The target is a cupin domain-containing protein from Hyphomicrobiales, annotated as an (S)-ureidoglycine aminohydrolase; the sequence used here may be a single domain. The site lies mostly on strands and loops, mixing acidic side chains with aromatic and aliphatic ones.

Target sequence: MTGIVRIDTSPLDRVADPIDPAKVLAGAPVTGTRPATEDDARGFYTGVWESAPGTWSVDYAEDELCVILVGRLRLTSEAGHAEEFSAGQSFVIPRGFRGTWETIEPVRKIYAILTA

The binder is a nanobody, which starts as: QVQLQESGGGLVQPGGSLRLSCAASGLTRLNRVEGWFRQAPGKEREFVAMISWSGIKTDYADSVKGRFTISRDNGKNTVYLQMDSLKPEDTAVYYCAAGRFYFQSGRLQYGYDSWGQGTQVTVSS

Predicted starting complex, target first:
Amino acid sequence: MTGIVRIDTSPLDRVADPIDPAKVLAGAPVTGTRPATEDDARGFYTGVWESAPGTWSVDYAEDELCVILVGRLRLTSEAGHAEEFSAGQSFVIPRGFRGTWETIEPVRKIYAILTA
Amino acid sequence: QVQLQESGGGLVQPGGSLRLSCAASGLTRLNRVEGWFRQAPGKEREFVAMISWSGIKTDYADSVKGRFTISRDNGKNTVYLQMDSLKPEDTAVYYCAAGRFYFQSGRLQYGYDSWGQGTQVTVSS
Repeated sequence: MTGIVRIDTSPLDRVADPIDPAKVLAGAPVTGTRPATEDDARGFYTGVWESAPGTWSVDYAEDELCVILVGRLRLTSEAGHAEEFSAGQSFVIPRGFRGTWETIEPVRKIYAILTA
Repeated sequence: QVQLQESGGGLVQPGGSLRLSCAASGLTRLNRVEGWFRQAPGKEREFVAMISWSGIKTDYADSVKGRFTISRDNGKNTVYLQMDSLKPEDTAVYYCAAGRFYFQSGRLQYGYDSWGQGTQVTVSS
């Protein structure tokens, strides 16, 4: 490792990237991202992400660690099992997870994604 | 400012080979992906192949799998498309593109925001 990478957890300047309209189930969710680590060779990505309220379908091909800094969200599986998370909570979304993400109150999270 | 320049197009007989090159300037290292697209007369531009900065992540359109190979030389800031077993259906203007990848909805996605001028590939007897 050639250097330590700080993760800047301050609020994003822009939260304006739309979710694919074909996947949106409710609201008009927009997101934003501040990357920190982007290691394509190792398949390791970290940063900060924000989301406005809304609901959209997800289909995870990668593993993701989520550390919630602000807000509230609900993840619901295809089988209908739902879990809510809020500030101070952390979870892993494993590859193969299919279901929905709902941002209930505007979310800011640290993410770590493993694609390898 | 990103600038992309294709070369290596031309006329070739069916079954022949060509190697396209895309020289790039002004690209950053982070999130970088390059790809090739093509557009035949009267058709929409379609995806052909992509490669990540590391060269580890590649993808191909089904119509070219097994015949085309994308590669890169980061020392020369150049991406290559080796096209083998060419068919008349491969006739098109080929465009080099550059962009980045991002995550959305649990999947790695690619978006291209810079384009070359195109190089003509013609496959005919």

Residues are numbered sequentially along each chain, not by an antibody scheme. All structures and outcomes here are predicted by a model, not measured in experiments. Each design edits the working design, the best one so far.

## Design 1: position 54

In the binder's CDR2, Ser54 hydrogen-bonds to target Asp40 through both side chain and backbone, and rests against Ala41. What happens with leucine in place of Ser54?

Result: A large predicted loss, so serine stays. The model finds no reliable placement for the binder, possibly because leucine has no hydroxyl to offer the aspartate.

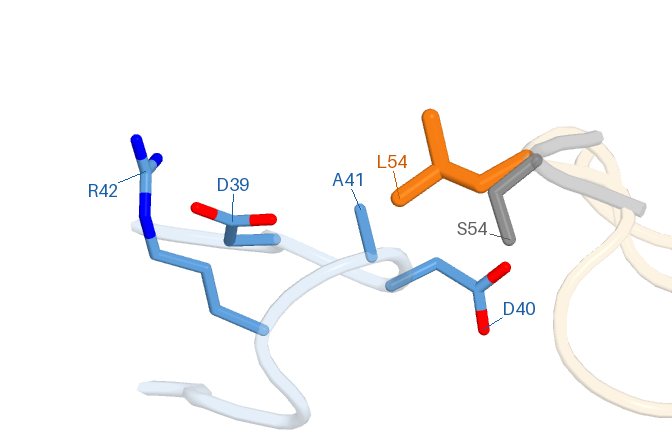
Leucine (orange) in place of Ser54 (gray), laid onto the earlier pose, with target residues including Asp40 and Ala41 in blue. Only one of the repeated predictions is pictured each time, with dashes for its possible hydrogen bonds; some don't hold up in repeat predictions, and the text doesn't count them.

## Design 2: position 104

Gln104, in CDR3, hydrogen-bonds to the backbone of target Pro18 and lies against Ile19. How does arginine in place of Gln104 fare?

Result: This is a far poorer predicted binder, with no dependable pose, and it is dropped. Arginine can also donate hydrogen bonds, but may be too long for this spot.

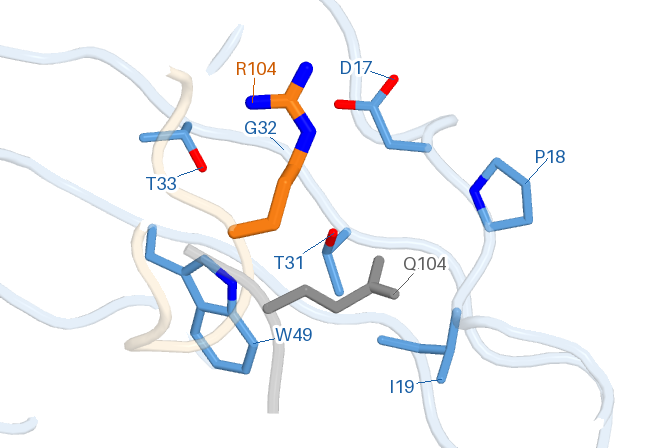
Arginine in place of Gln104, overlaid on the earlier pose near target Pro18, Ile19 and Thr31.

## Design 3: positions 56 and 106

Binder Ile56 touches target Ala41, while binder Gly106 shares a backbone hydrogen bond with target Ala61. What comes of phenylalanine in place of Ile56 together with valine in place of Gly106?

Result: The pair brings a large predicted loss, and neither edit is kept. The binder's position becomes uncertain. Branched valine may restrict the CDR3 backbone, though either edit could be responsible.

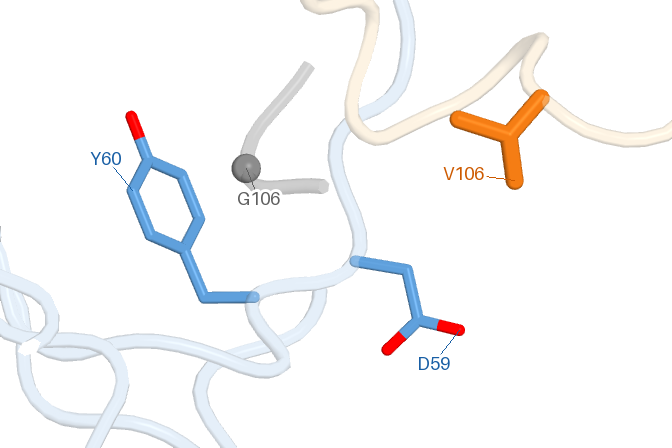
Valine in place of Gly106, overlaid on the earlier pose beside target Asp59 and Tyr60.

## Design 4: position 108

Leu108, in CDR3, makes no consistent contact with the target. Does arginine in place of Leu108 change anything?

Result: Yes, it gives a large predicted gain and becomes the working design. Arg108 hydrogen-bonds to target Tyr45. Binder Leu30 and Asn31 now rest on target Pro35, and binder Ser54 packs against target Asp40, which binder Phe101 leaves. Arginine probably helps by reaching a partner leucine cannot, with a charge that suits the acidic surroundings.

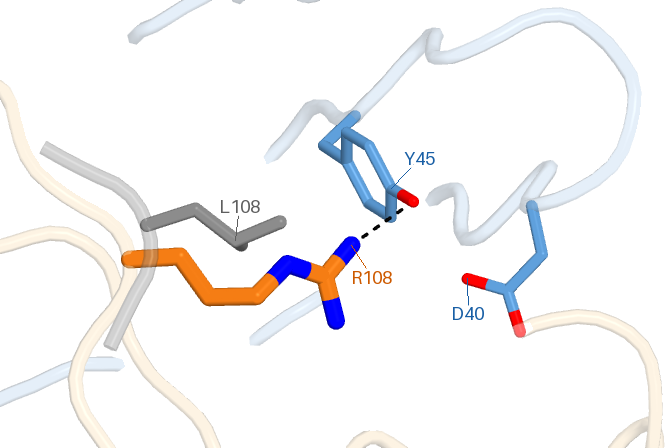
Arginine in place of Leu108, with target Asp40 and Tyr45.

## Design 5: positions 32 and 100

Binder Arg32 has no lasting target contact. Binder Arg100 forms a salt bridge with target Asp17 but sits near the like charge of target Arg14. What follows from tyrosine in place of both Arg32 and Arg100?

Result: A large predicted loss, so both arginines remain. Tyr32 finds no steady partner, Tyr100 only grazes Arg14 and Asp17, and binder Leu30 comes off target Pro35. Losing the salt bridge may outweigh relieving the repulsion, but the two edits cannot be judged separately.

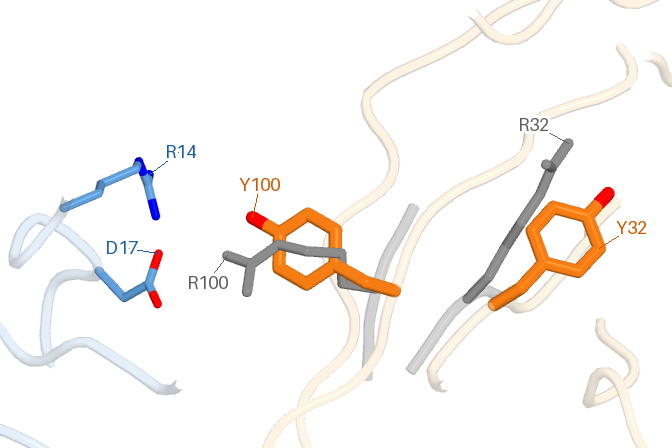
Tyrosine in place of Arg100 and Arg32, with target Arg14 and Asp17.

## Design 6: positions 30 and 105

Binder Leu30 rests on target Pro35. Binder Ser105 hydrogen-bonds to target Trp56, touches Val58 and pairs backbone to backbone with Asp59. What about tyrosine in place of Leu30 and leucine in place of Ser105?

Result: The design is a much poorer predicted binder and is set aside. Tyr30 merely brushes target Glu38. Leu105 keeps the backbone bond and meets target Ile19, Lys23 and Trp56. That extra packing does not rescue the pair; the cost may lie in the lost Pro35 contact, the bulk at 105, or both.

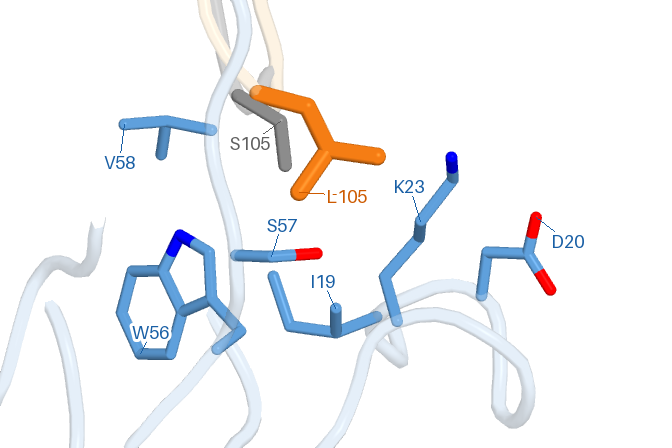
Leucine in place of Ser105, among target Ile19, Lys23, Trp56 and Val58.

## Design 7: position 106

Binder Gly106 still bonds to target Ala61, backbone to backbone. What does tyrosine in place of Gly106 do on its own?

Result: It causes a large predicted loss, leaves the binder without a settled pose and is not kept. The ring may be too big, or the loop may need a bend that glycine adopts most easily.

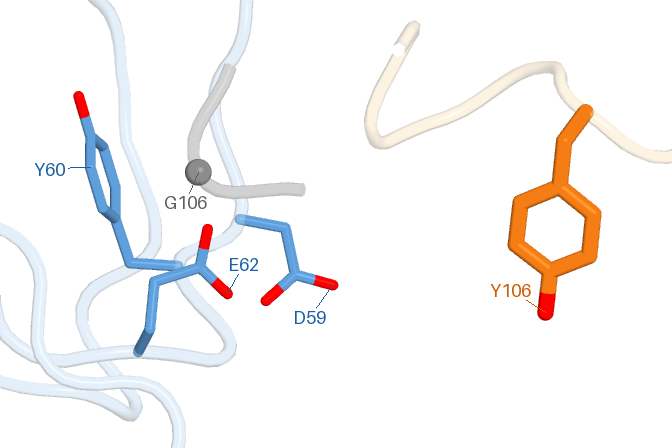
Tyrosine in place of Gly106, overlaid on the earlier pose near target Asp59, Tyr60 and Glu62.

## Design 8: position 106 again

Asparagine is smaller than tyrosine and common in turns. At the same backbone contact with target Ala61, how does asparagine in place of Gly106 do?

Result: Again the predicted loss is large and the placement unreliable, so glycine stays. This suggests that the difficulty goes beyond aromatic bulk, perhaps to backbone freedom.

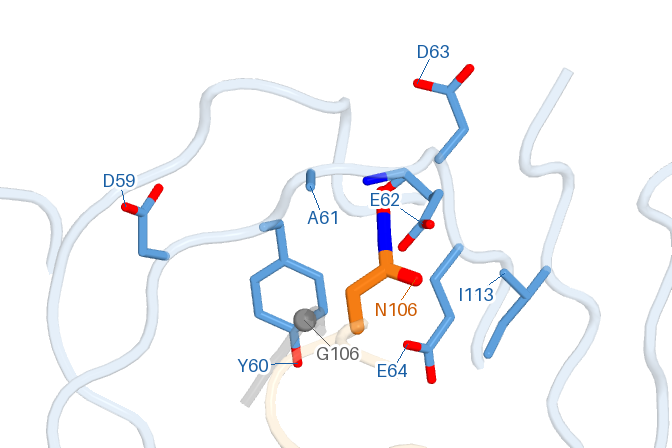
Asparagine in place of Gly106, with target residues including Asp59, Ala61 and Glu62.

## Design 9: positions 105 and 106

Binder Ser105 contacts target Trp56, Val58 and Asp59, next to the bond between binder Gly106 and target Ala61. What is the effect of phenylalanine in place of Ser105 with serine in place of Gly106?

Result: A far poorer predicted binder, which the model cannot place with confidence. Both edits are discarded. The outcome fits a turn with little room for side chains, without showing which edit matters more.

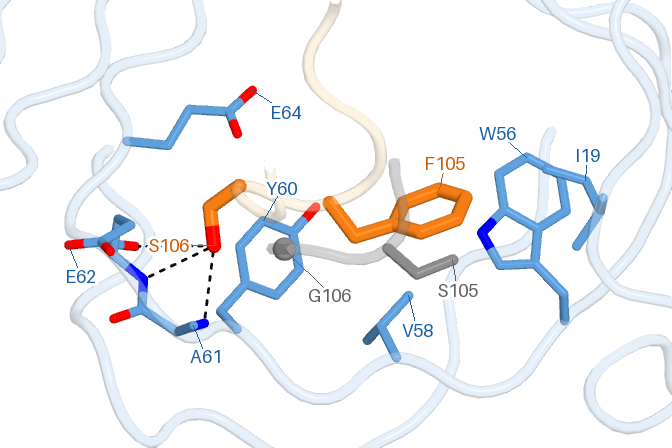
Phenylalanine in place of Ser105 and serine in place of Gly106, near target Trp56, Val58 and Ala61.

## Design 10: position 108 again

Binder Arg108 hydrogen-bonds to target Tyr45. Serine is also polar, but short and uncharged. How does serine in place of Arg108 compare?

Result: The predicted loss is large, and arginine is retained. Ser108 only skims target Glu62, and the Tyr45 bond is gone. With leucine and serine both well behind, the position seems to need arginine's reach, its charge, or both.

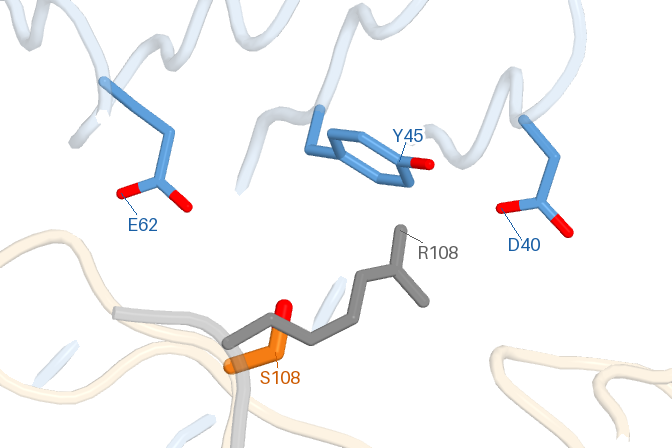
Serine in place of Arg108, with target Asp40, Tyr45 and Glu62.

## Design 11: position 101

Binder Phe101 lies against target Glu38 and Tyr45. What happens with another hydrophobic side chain, leucine in place of Phe101?

Result: This is a poorer predicted binder, so phenylalanine stays. Leu101 keeps Tyr45 but not Glu38. Elsewhere, binder Tyr102 meets target Thr33, while binder Leu30 leaves target Pro35. The broad ring probably spans this patch better.

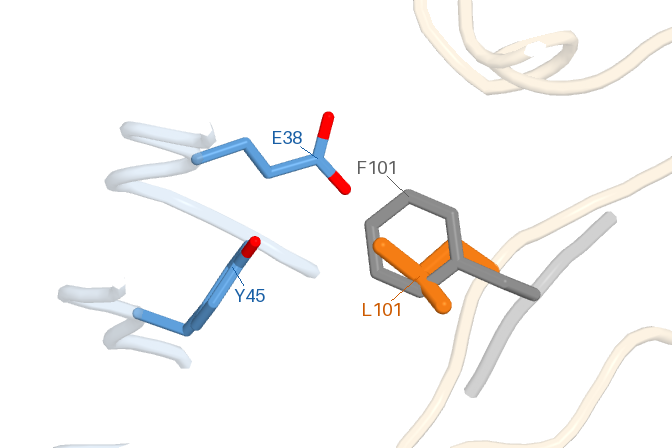
Leucine in place of Phe101, with target Glu38 and Tyr45.

## Design 12: positions 105 and 107

Binder Ser105 engages target Trp56, Val58 and Asp59. Binder Arg107 forms a salt bridge with Asp59, bonds to its backbone and touches target Ala61. What comes of glycine in place of both Ser105 and Arg107?

Result: A predicted gain, and both edits join the working design. Gly105 keeps the backbone bond to Asp59. The backbones of binder Phe103, Gln104 and Gly107 now bond to target Trp49, Trp56 and Glu62, respectively, although Gly106 loses its Ala61 bond and Phe103 its packing against Glu62. A more flexible loop may be settling into a better fit, but neither edit can be credited alone.

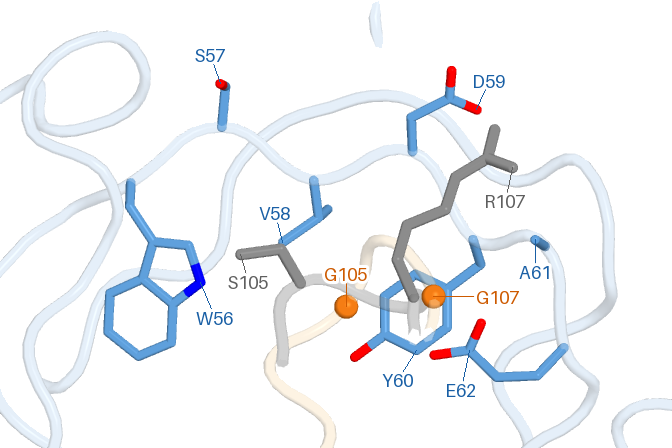
Glycine in place of Ser105 and Arg107, beside the target stretch from Trp56 to Glu62.

## Design 13: positions 32 and 100 again

Binder Arg32 now grazes target Glu38, and binder Arg100 sits near target Arg14 without its Asp17 salt bridge. In this setting, how does tyrosine in place of both Arg32 and Arg100 fare?

Result: Once more the pair makes a much poorer predicted binder and is dropped. Tyr32 still only grazes Glu38, while Tyr100 packs against and hydrogen-bonds to both Arg14 and Asp17. These contacts do not explain the loss, and they cast doubt on the salt bridge as the explanation for design 5.

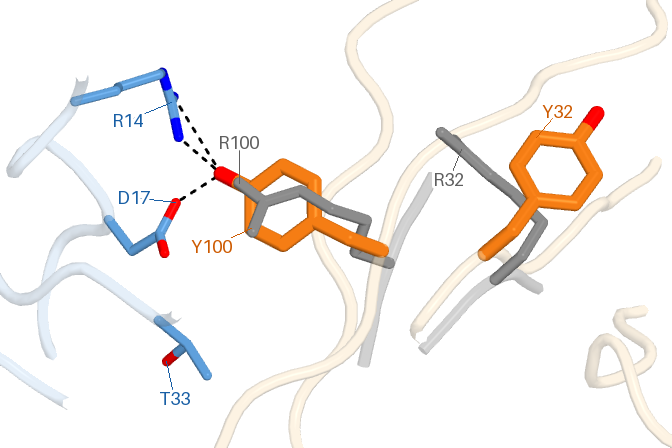
Tyrosine in place of Arg100 and Arg32, with target Arg14, Asp17 and Thr33.

## Design 14: position 34

Glu34, in CDR1, has no stable contact with the target. Does methionine in place of Glu34 matter?

Result: It does, giving a predicted loss, so glutamate remains. Met34 has no steady contact either. The interface offers no explanation, and the effect may lie within the nanobody.

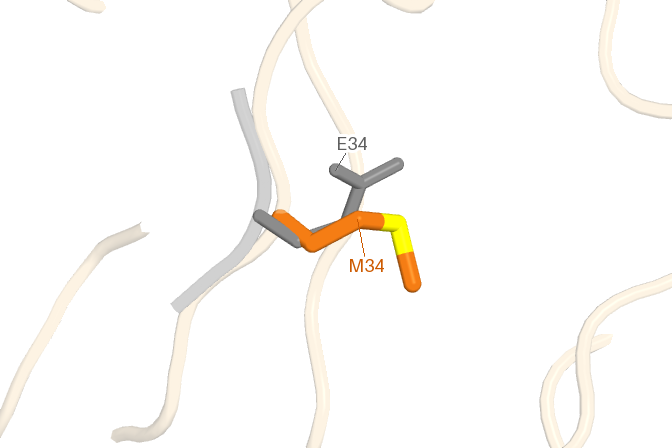
Methionine in place of Glu34, with no target residue close enough to draw.

## Design 15: positions 54 and 106

Binder Ser54 bonds to and rests against target Asp40, while binder Gly106 lightly touches target Lys23, Asp59 and Glu62. What follows from arginine in place of Ser54 and tryptophan in place of Gly106?

Result: A large predicted loss leaves the working design unchanged. Arg54 holds no steady contact. Trp106 lies against target Lys23, Ser57, Val58 and Asp59 and bonds to the Ser57 backbone. These additions apparently cannot repay losing the Asp40 bond, glycine's flexibility, or both.

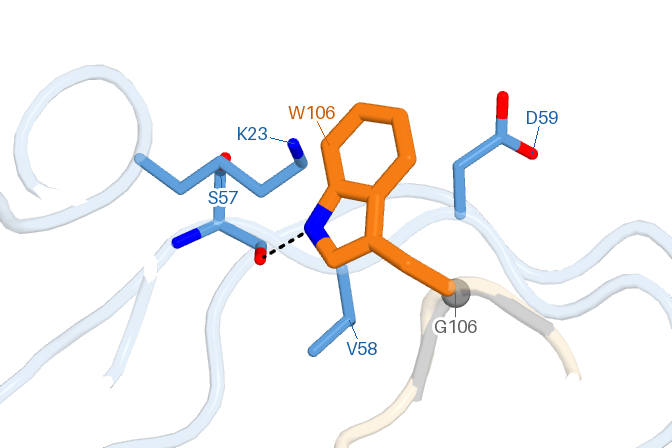
Tryptophan in place of Gly106, with target Lys23, Ser57, Val58 and Asp59.

## What this target wants

The best design overall is design 12, a far better predicted binder than the start, though its modelled interface is only moderately confident. It carries arginine in place of Leu108 and glycine in place of both Ser105 and Arg107.

Final sequence: QVQLQESGGGLVQPGGSLRLSCAASGLTRLNRVEGWFRQAPGKEREFVAMISWSGIKTDYADSVKGRFTISRDNGKNTVYLQMDSLKPEDTAVYYCAAGRFYFQGGGRQYGYDSWGQGTQVTVSS

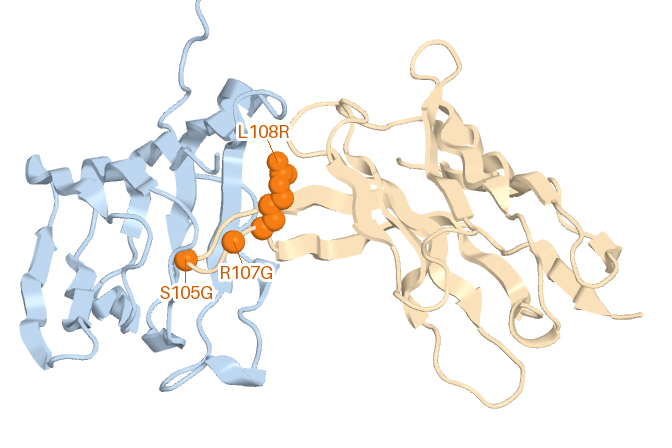
The whole final complex, with the target pale blue, the binder pale orange and side chains that differ from the start as orange spheres.

The predictions favor well-placed polar partners around target Asp40. Binder Ser52 and Ser54 supply small hydroxyl groups, and the long, positive Arg108 forms a salt bridge with it while bonding to target Tyr45. Aromatic rings suit the neighboring surface, with binder Phe101 on target Glu38 and Tyr45, and binder Phe103 on target Tyr45, Ile113 and Thr115. In CDR1, Leu30 and Asn31 cover target Pro35.

In the middle of CDR3, the predictions favor a neutral amide at 104, bonding to target Pro18 and Thr31, followed by glycines at 105 to 107, where the backbone meets target Asp59 and Glu62. They argue against replacing Gly106, shortening Arg108, or putting leucine at 54 or 101, arginine at 104 or methionine at 34. Bulk at 105 and tyrosines at 32 and 100 also look unfavorable, though these appear only in paired edits. Above all, they caution against adding large side chains simply to touch more of this target.